Biochemist: The target is an RlpA-like protein double-psi beta-barrel domain-containing protein from Tieghemiomyces parasiticus, with this sequence: MTSILTPPIVAATKTVPAFRQEDHVMVGSCNIRCEPGSLWISLGSAEMQNPPNPNSNPKCGKLATVTFDGGPPLNLTITDTCDDCGHNGYAVAVSGAAAKALGPKFMALDRPDITYSINS

The starting design is a 79-residue minibinder: FIYPKSPKAFLTSPNEYLLRAKVRVKSKEEPRVEVFVEINGKERKVEPEVVLRDGVLYFSAPISTDTDPLNYRVRVRIL

Backbone model:
């Protein structure tokens, strides 16, 4: 039986390089204040596809679920857009606290691949 | 008007941020621009430092607010 009458809504996953961002106080494209020690992610411009007012992006404030090297999932708040991260607009940046939470293997690598999906 | 898609504001001192934003343009020469920042519902014209590189105009300007959280929107007019 090959028929699927209504396919389930499944969050798309992507495997992309991840940059580690230095912790500092900033307000990015989502108008969300990022504090040192908080768990956030800056998604690439191709994923975000920001409207004219980037604060209005429905992804702002949502969670992205990130895994590294088959490890446990980590939920990061989508707060910003990285239009210079590369990988055809899909590479991401994670907060310093997020990088530490992904573990020492992640911290030891330059631009390790992570897998992410966006929660609605 | 053109709306930067990835503006950022970095806290530099109490109630002061460094705004950075960019827009793509077709001009090979630096065009004249007007940059406006709406902060908490009130819009002001700013005088940014502007650099043109590889078809992208980069803007840098201090902005300040006495409210928390910072809520801002940037728009640019090419003259």

Where does it sit?

Structural biologist: Mostly on loops. The binder's first strand runs along the target's H24 to S29 stretch, with target N31 and R33 nearby. The site also takes in target N50 to N55, and an acidic patch of D80, D83 and D84 around T81. Plausible as they may look, all the structures and binding effects here are predictions, not measurements.

Biochemist: Binder F10, in the first strand, rests on target M26, and Y17, in the second, hydrogen-bonds to target R33. True or false: F10W with Y17E changes predicted binding very little.

Structural biologist: False; predicted binding deteriorates sharply, and no reliable pose emerges. Tryptophan may be too bulky, or glutamate too short to stand in for tyrosine, but the two effects can't be separated.

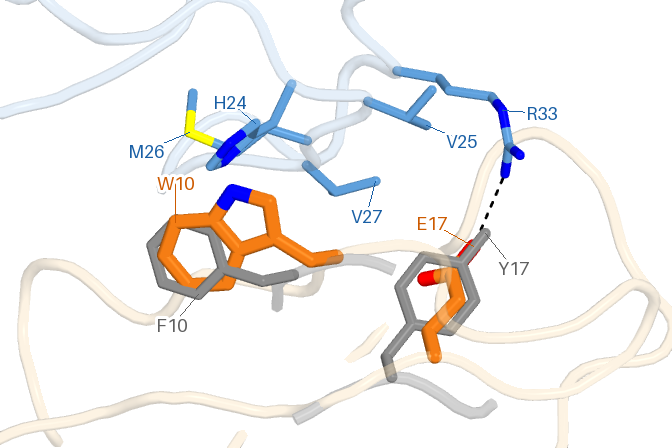
F10W and Y17E near target M26 and R33, with old side chains in gray, new ones in orange and target residues in blue. Here and below, any dashes link polar atoms that lie close in one sampled model; the description keeps to bonds found in a majority of the models.

Biochemist: Next to F10, binder L11 lies against target V25 and pairs with its backbone. Does F10P with L11F reduce the binder's affinity?

Structural biologist: Yes, the predicted loss is large, with no convincing placement on the target. Proline lacks an amide hydrogen and suits strands poorly, so it may distort the pairing, though the larger residue at 11 could also contribute.

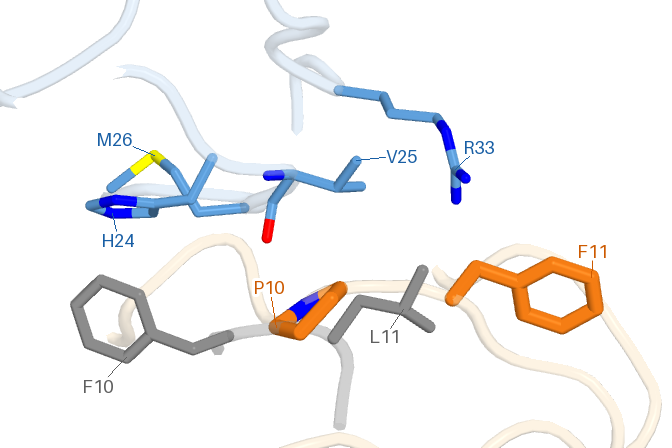
F10P and L11F, laid onto the earlier design's pose, near target H24, V25 and M26.

Biochemist: Binder S6, in the loop before that strand, touches target T81 and hydrogen-bonds to its backbone. Is S6P with F10T predicted to strengthen or weaken binding?

Structural biologist: To weaken it greatly; the complex becomes uncertain. Proline has no hydroxyl to offer T81, and threonine would cover less of M26. Either loss could matter.

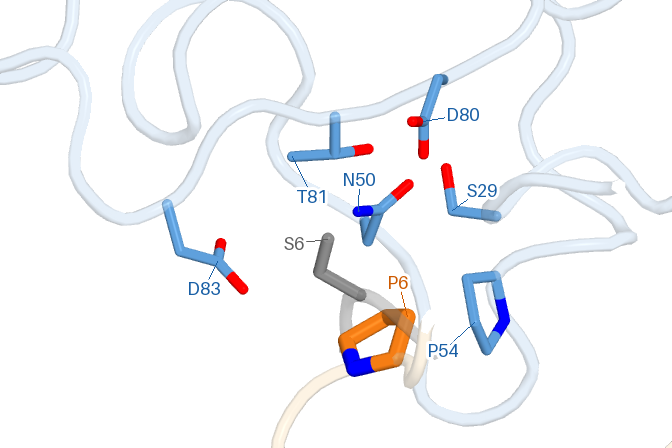
S6P beside target S29, D80, T81 and D83.

Biochemist: Binder P7 nestles against target S29 and P54, with a backbone bond to S29. Binder Y72, in strand seven, leans on target V27 and hydrogen-bonds to the backbone of V27 and G28. Do P7L and Y72F render the binder less effective?

Structural biologist: Yes, much less in the prediction, which finds no dependable pose. Leucine gives up proline's rigidity and phenylalanine gives up the hydroxyl, so I can't blame just one.

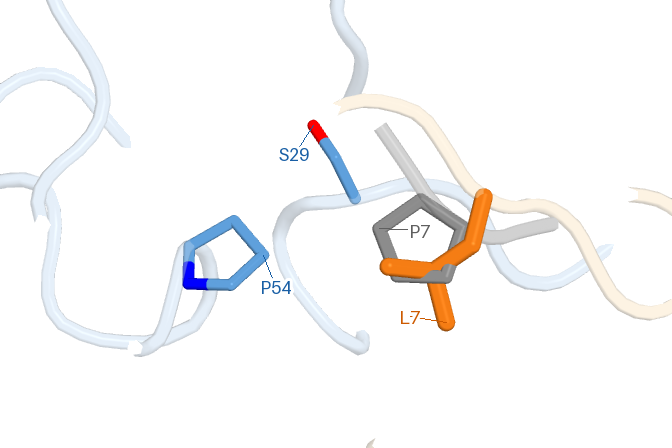
P7L beside target S29 and P54.

Biochemist: Binder A9 pairs with target V27, backbone to backbone. Is the A9F variant going to bind worse?

Structural biologist: Yes, it is expected to bind far worse and has no clear docking position. The backbone could in principle make the same bond, so I infer that the ring lacks room where the chains come together.

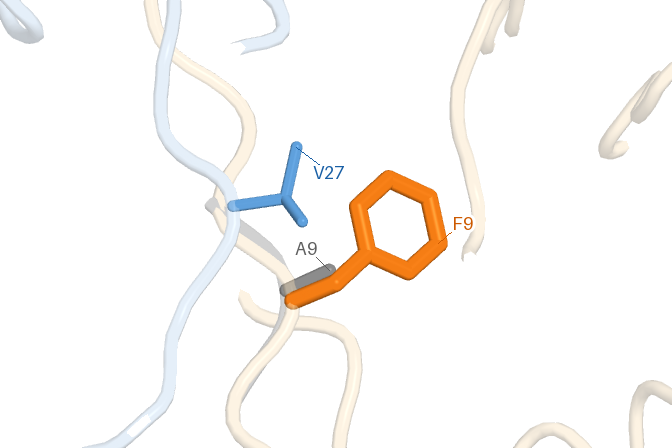
A9F beside target V27.

Biochemist: Binder P4, in the opening loop, only grazes target P52 and P54, while S6 holds on to T81. True or false: P4E with S6N changes binding very little.

Structural biologist: False; computed binding falls steeply. N6 touches target S29, T81 and D83 and hydrogen-bonds to D83, but the bond to T81's backbone is gone. E4 brings a negative charge close to D83. Binder P7 also slips off target P54, and binder L70 off V27. Repulsion, a reshaped loop or both may be responsible.

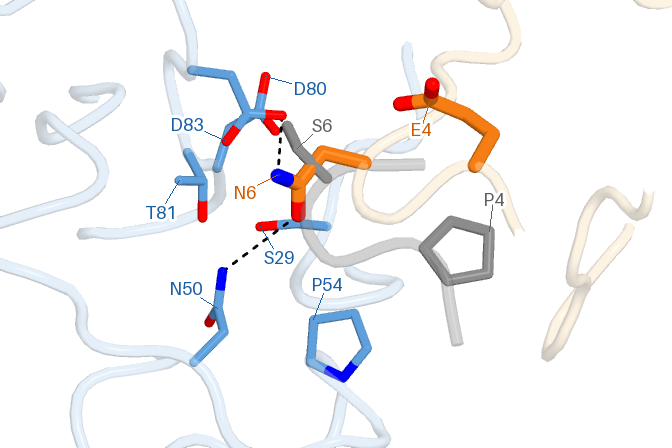
P4E and S6N among target S29, P54, T81 and D83.

Biochemist: Binder K22, in the second strand, forms salt bridges with target D83 and D84. Does K22Y reduce affinity?

Structural biologist: Yes, predicted affinity drops, though less drastically. The tyrosine lies against D83 and hydrogen-bonds to it, but the salt bridges are lost. A neutral hydroxyl seems a poor substitute for a positive charge beside these aspartates.

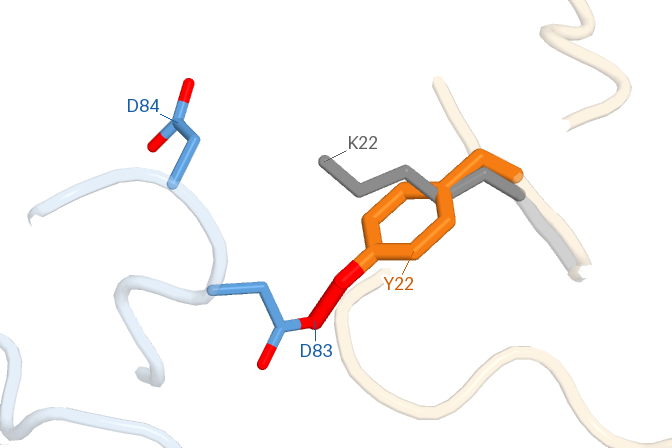
K22Y beside target D83 and D84.

Biochemist: Two binder loop residues: Y3 rests on target P52, and D68 hardly reaches target R33. Is Y3E with D68L predicted to strengthen or weaken binding?

Structural biologist: To strengthen it, so this becomes the best design so far and both mutations carry forward. E3 keeps the P52 contact and adds a hydrogen bond to the backbone of target N53, while L68 stays at the margin of R33. The new bond is a plausible explanation, but neither mutation appears alone.

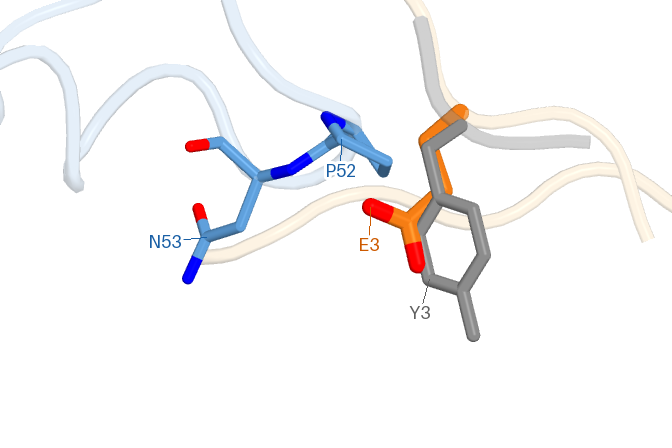
Y3E beside target P52 and N53.

Biochemist: Binder K5, in the opening loop, lies along target N50 and hydrogen-bonds to it through both backbone and side chain. Does K5N render the binder less effective?

Structural biologist: No; it is predicted to be about as effective as the best design so far, which keeps K5. Asparagine preserves the backbone bond and makes its own side-chain bond to N50, so the charge looks dispensable here.

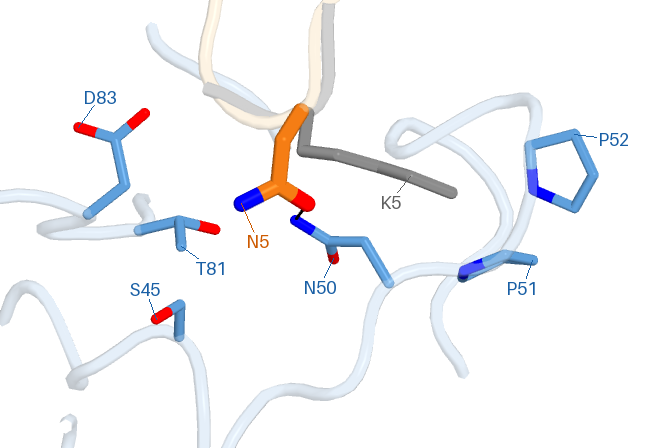
K5N near target N50, P51 and P52.

Biochemist: Binder K8, in the first strand, touches target M26 and D80, forms a salt bridge with D80 and hydrogen-bonds to T81's backbone. Is K8V, together with K5L at the N50 contact, going to bind worse?

Structural biologist: Yes, far worse by prediction, with no trustworthy pose. Neither new side chain can hydrogen-bond or pair with a charge. I suspect position 8, since 5 can do without lysine, but this pair can't establish that.

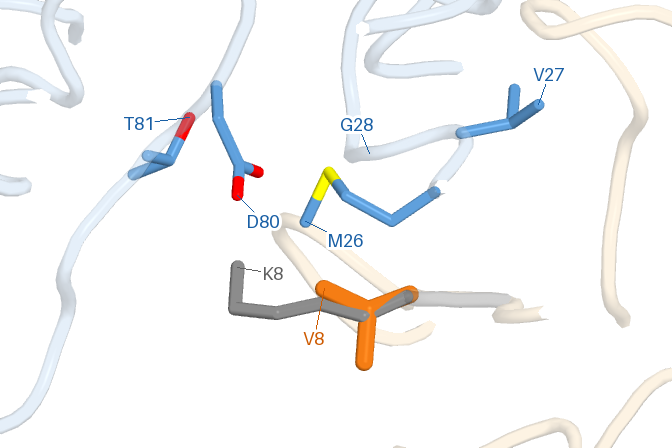
K8V, laid onto the earlier design's pose, near target M26, D80 and T81.

Biochemist: True or false: K8L alone, at that same contact with M26, D80 and T81, changes binding very little.

Structural biologist: False; modelled binding deteriorates severely, again without a settled pose. Leucine can mimic lysine's greasy stem but not its charged tip, which suggests that the bonds to D80 and T81 are what count.

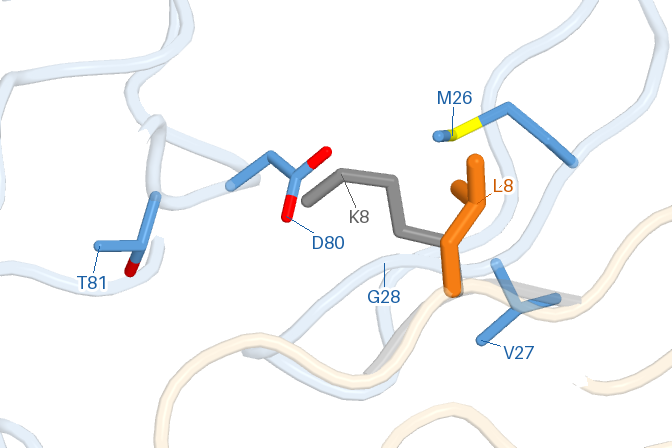
K8L, laid onto the earlier design's pose, near target M26, D80 and T81.

Biochemist: Binder F1, at the N-terminus, has no lasting target contact, and R73, in strand seven, touches target N53. Does F1D with R73F reduce affinity?

Structural biologist: No, it raises predicted affinity, and both mutations join the best design so far. F73 lies against P54 as well as N53, while D1 still makes no stable contact. Aromatic rings often sit well on proline, so that probably helps, though an indirect effect of D1 remains possible.

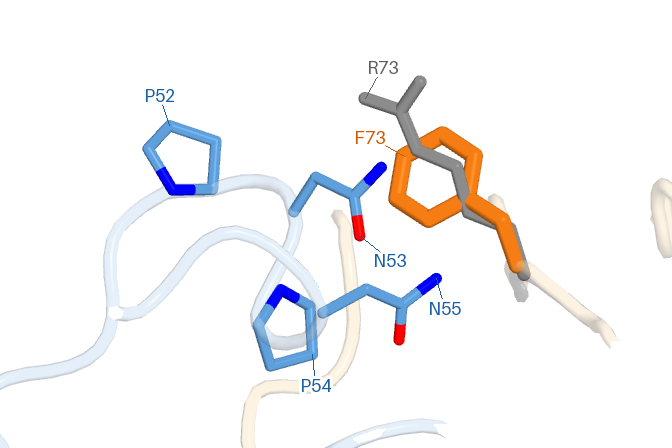
R73F beside target N53 and P54.

Biochemist: Binder Y72 holds target V27 and G28 with its side chain, and N31 and N55 with its backbone. Is Y72K, with F73Y at the N53 and P54 contact, predicted to strengthen or weaken binding?

Structural biologist: To weaken it heavily, leaving the pose in doubt. Lysine removes the ring and hydroxyl that fit against V27 and G28. That is the more radical change, but the added hydroxyl at 73 isn't cleared.

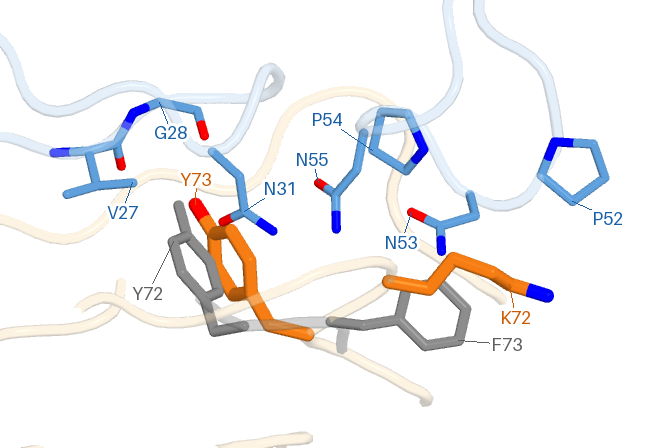
Y72K and F73Y, laid onto the earlier design's pose, near target V27, G28, N53 and P54.

Biochemist: Y17T changes the binder's hydrogen-bond partner for R33, and F73R replaces the ring on N53 and P54. Do they render the binder less effective?

Structural biologist: Yes, the computed decline is large. T17 has no consistent target contact, and R73 reaches only N53. Binder L68 gains contact with target V25, M26 and V27, but binder E3, S6 and K8 lose their packing on P52, D83 and M26, respectively. Shortening 17 and losing the ring at 73 may together let the binder shift.

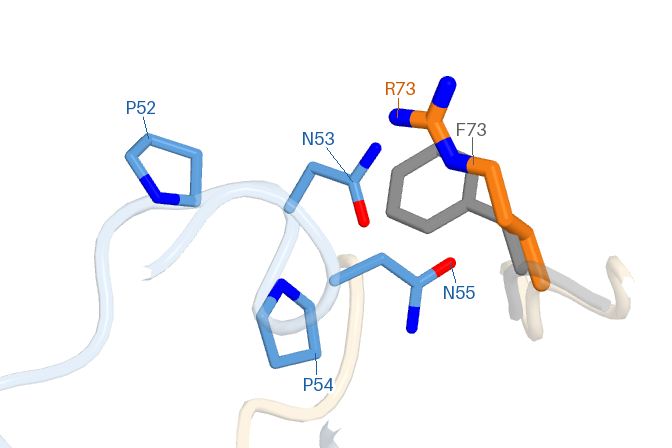
F73R beside target N53 and P54.

Biochemist: Suppose both of those earlier positions stay aromatic, with binder F10Y at M26 and Y17H at R33. Is that variant going to bind worse?

Structural biologist: Yes, it is predicted to be much worse, with no credible pose. Histidine is shorter than tyrosine and may miss R33, while a hydroxyl at 10 may be unwelcome. The pair doesn't tell us which.

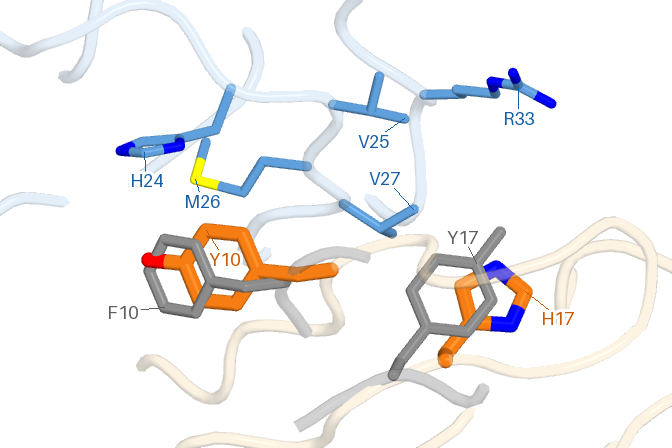
F10Y and Y17H near target H24, M26 and R33.

Biochemist: True or false: Y17Q alone, at the hydrogen bond to R33, changes binding very little.

Structural biologist: False; predicted binding suffers badly, and the placement is unreliable. Glutamine can hydrogen-bond, so polarity is evidently not enough. Tyrosine's reach and rigid ring probably matter, which fits the variants carrying glutamate, threonine or histidine there.

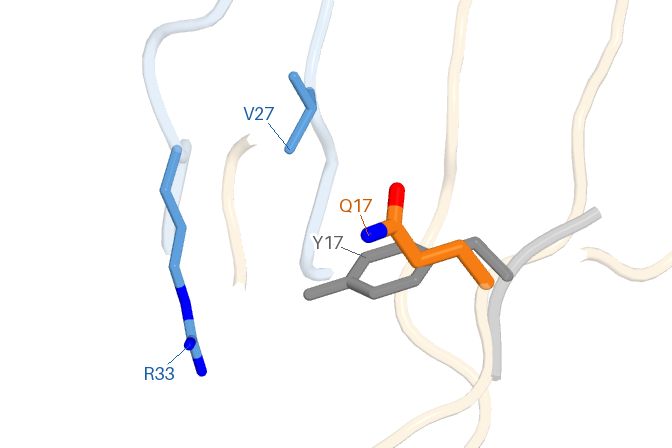
Y17Q near target V27 and R33.

Biochemist: Binder L68, in its loop, merely brushes target R33. Does L68E reduce affinity?

Structural biologist: No, predicted affinity rises, and E68 enters the best design so far. It forms a salt bridge with R33. The original aspartate had the same charge but scarcely made contact, so glutamate's extra methylene probably supplies the reach.

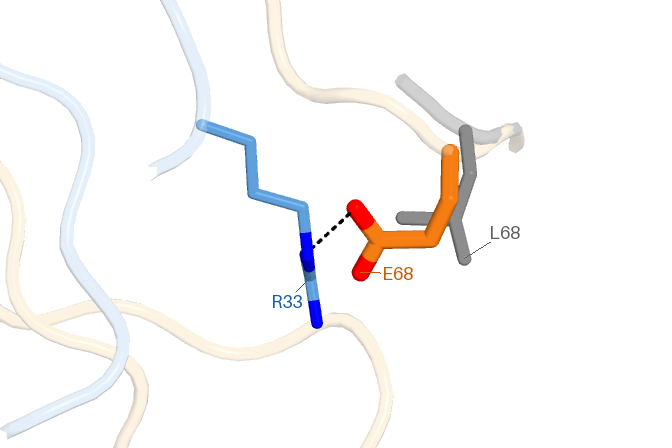
L68E beside target R33.

Biochemist: Binder P4 has only glancing contact with target P52 and P54. Is P4K predicted to strengthen or weaken binding?

Structural biologist: To weaken it greatly, with no well-defined pose. The contacts don't explain that. Since variants with either charge at 4 fare badly, repulsion can't be the whole story; proline may hold the loop in shape.

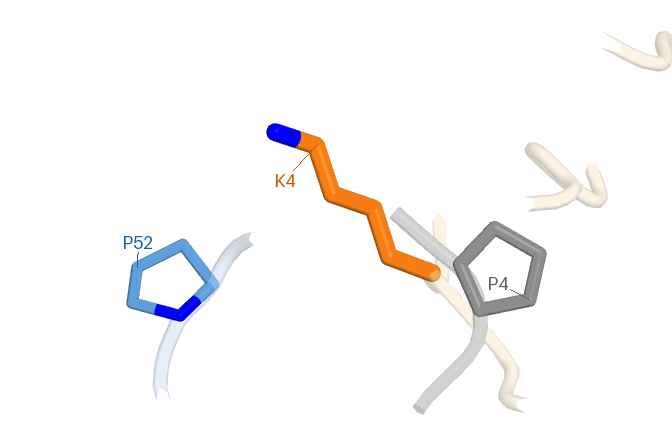
P4K beside target P52.

Biochemist: Which design is best overall?

Structural biologist: The one carrying F1D, Y3E, D68E and R73F, with position 68 changed by way of leucine. It has a confidently modelled interface and is predicted to bind far better than the start. Its sequence is: DIEPKSPKAFLTSPNEYLLRAKVRVKSKEEPRVEVFVEINGKERKVEPEVVLRDGVLYFSAPISTDTEPLNYFVRVRIL

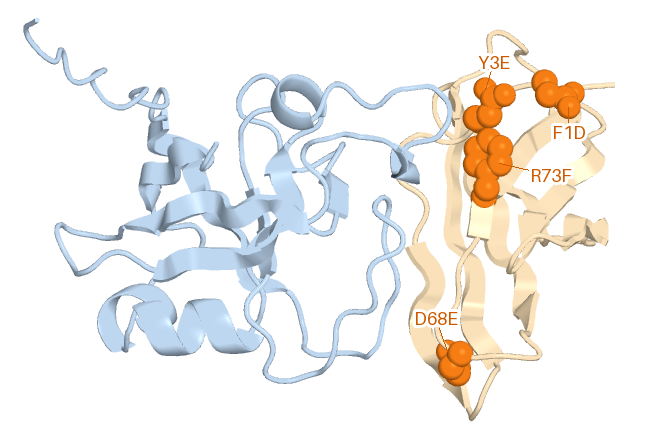
The whole final complex, with the target in pale blue, the binder in pale orange and side chains that differ from the start as orange spheres.

Biochemist: So what does this target want from a binder?

Structural biologist: The predictions favor a strand that pairs with target V25 and V27, with a small residue at binder position 9. They favor lysines at 8 and 22 for the target's aspartates, and tyrosine at 17 plus glutamate at 68 for R33. Proline seems preferred at 4, while 5 accepts lysine or asparagine.

The evidence elsewhere comes from paired mutations and is less certain. It supports keeping binder S6 at target T81, P7 at S29, F10 on M26, L11 on V25 and Y72 at V27 and G28. It also favors E3 beside P52 and a phenylalanine at 73 over N53 and P54.

The things to avoid are bulk at 9, uncharged replacements at 8 or 22, shorter side chains at 17, and probably a negative charge near target D83 or anything that bends the paired strand.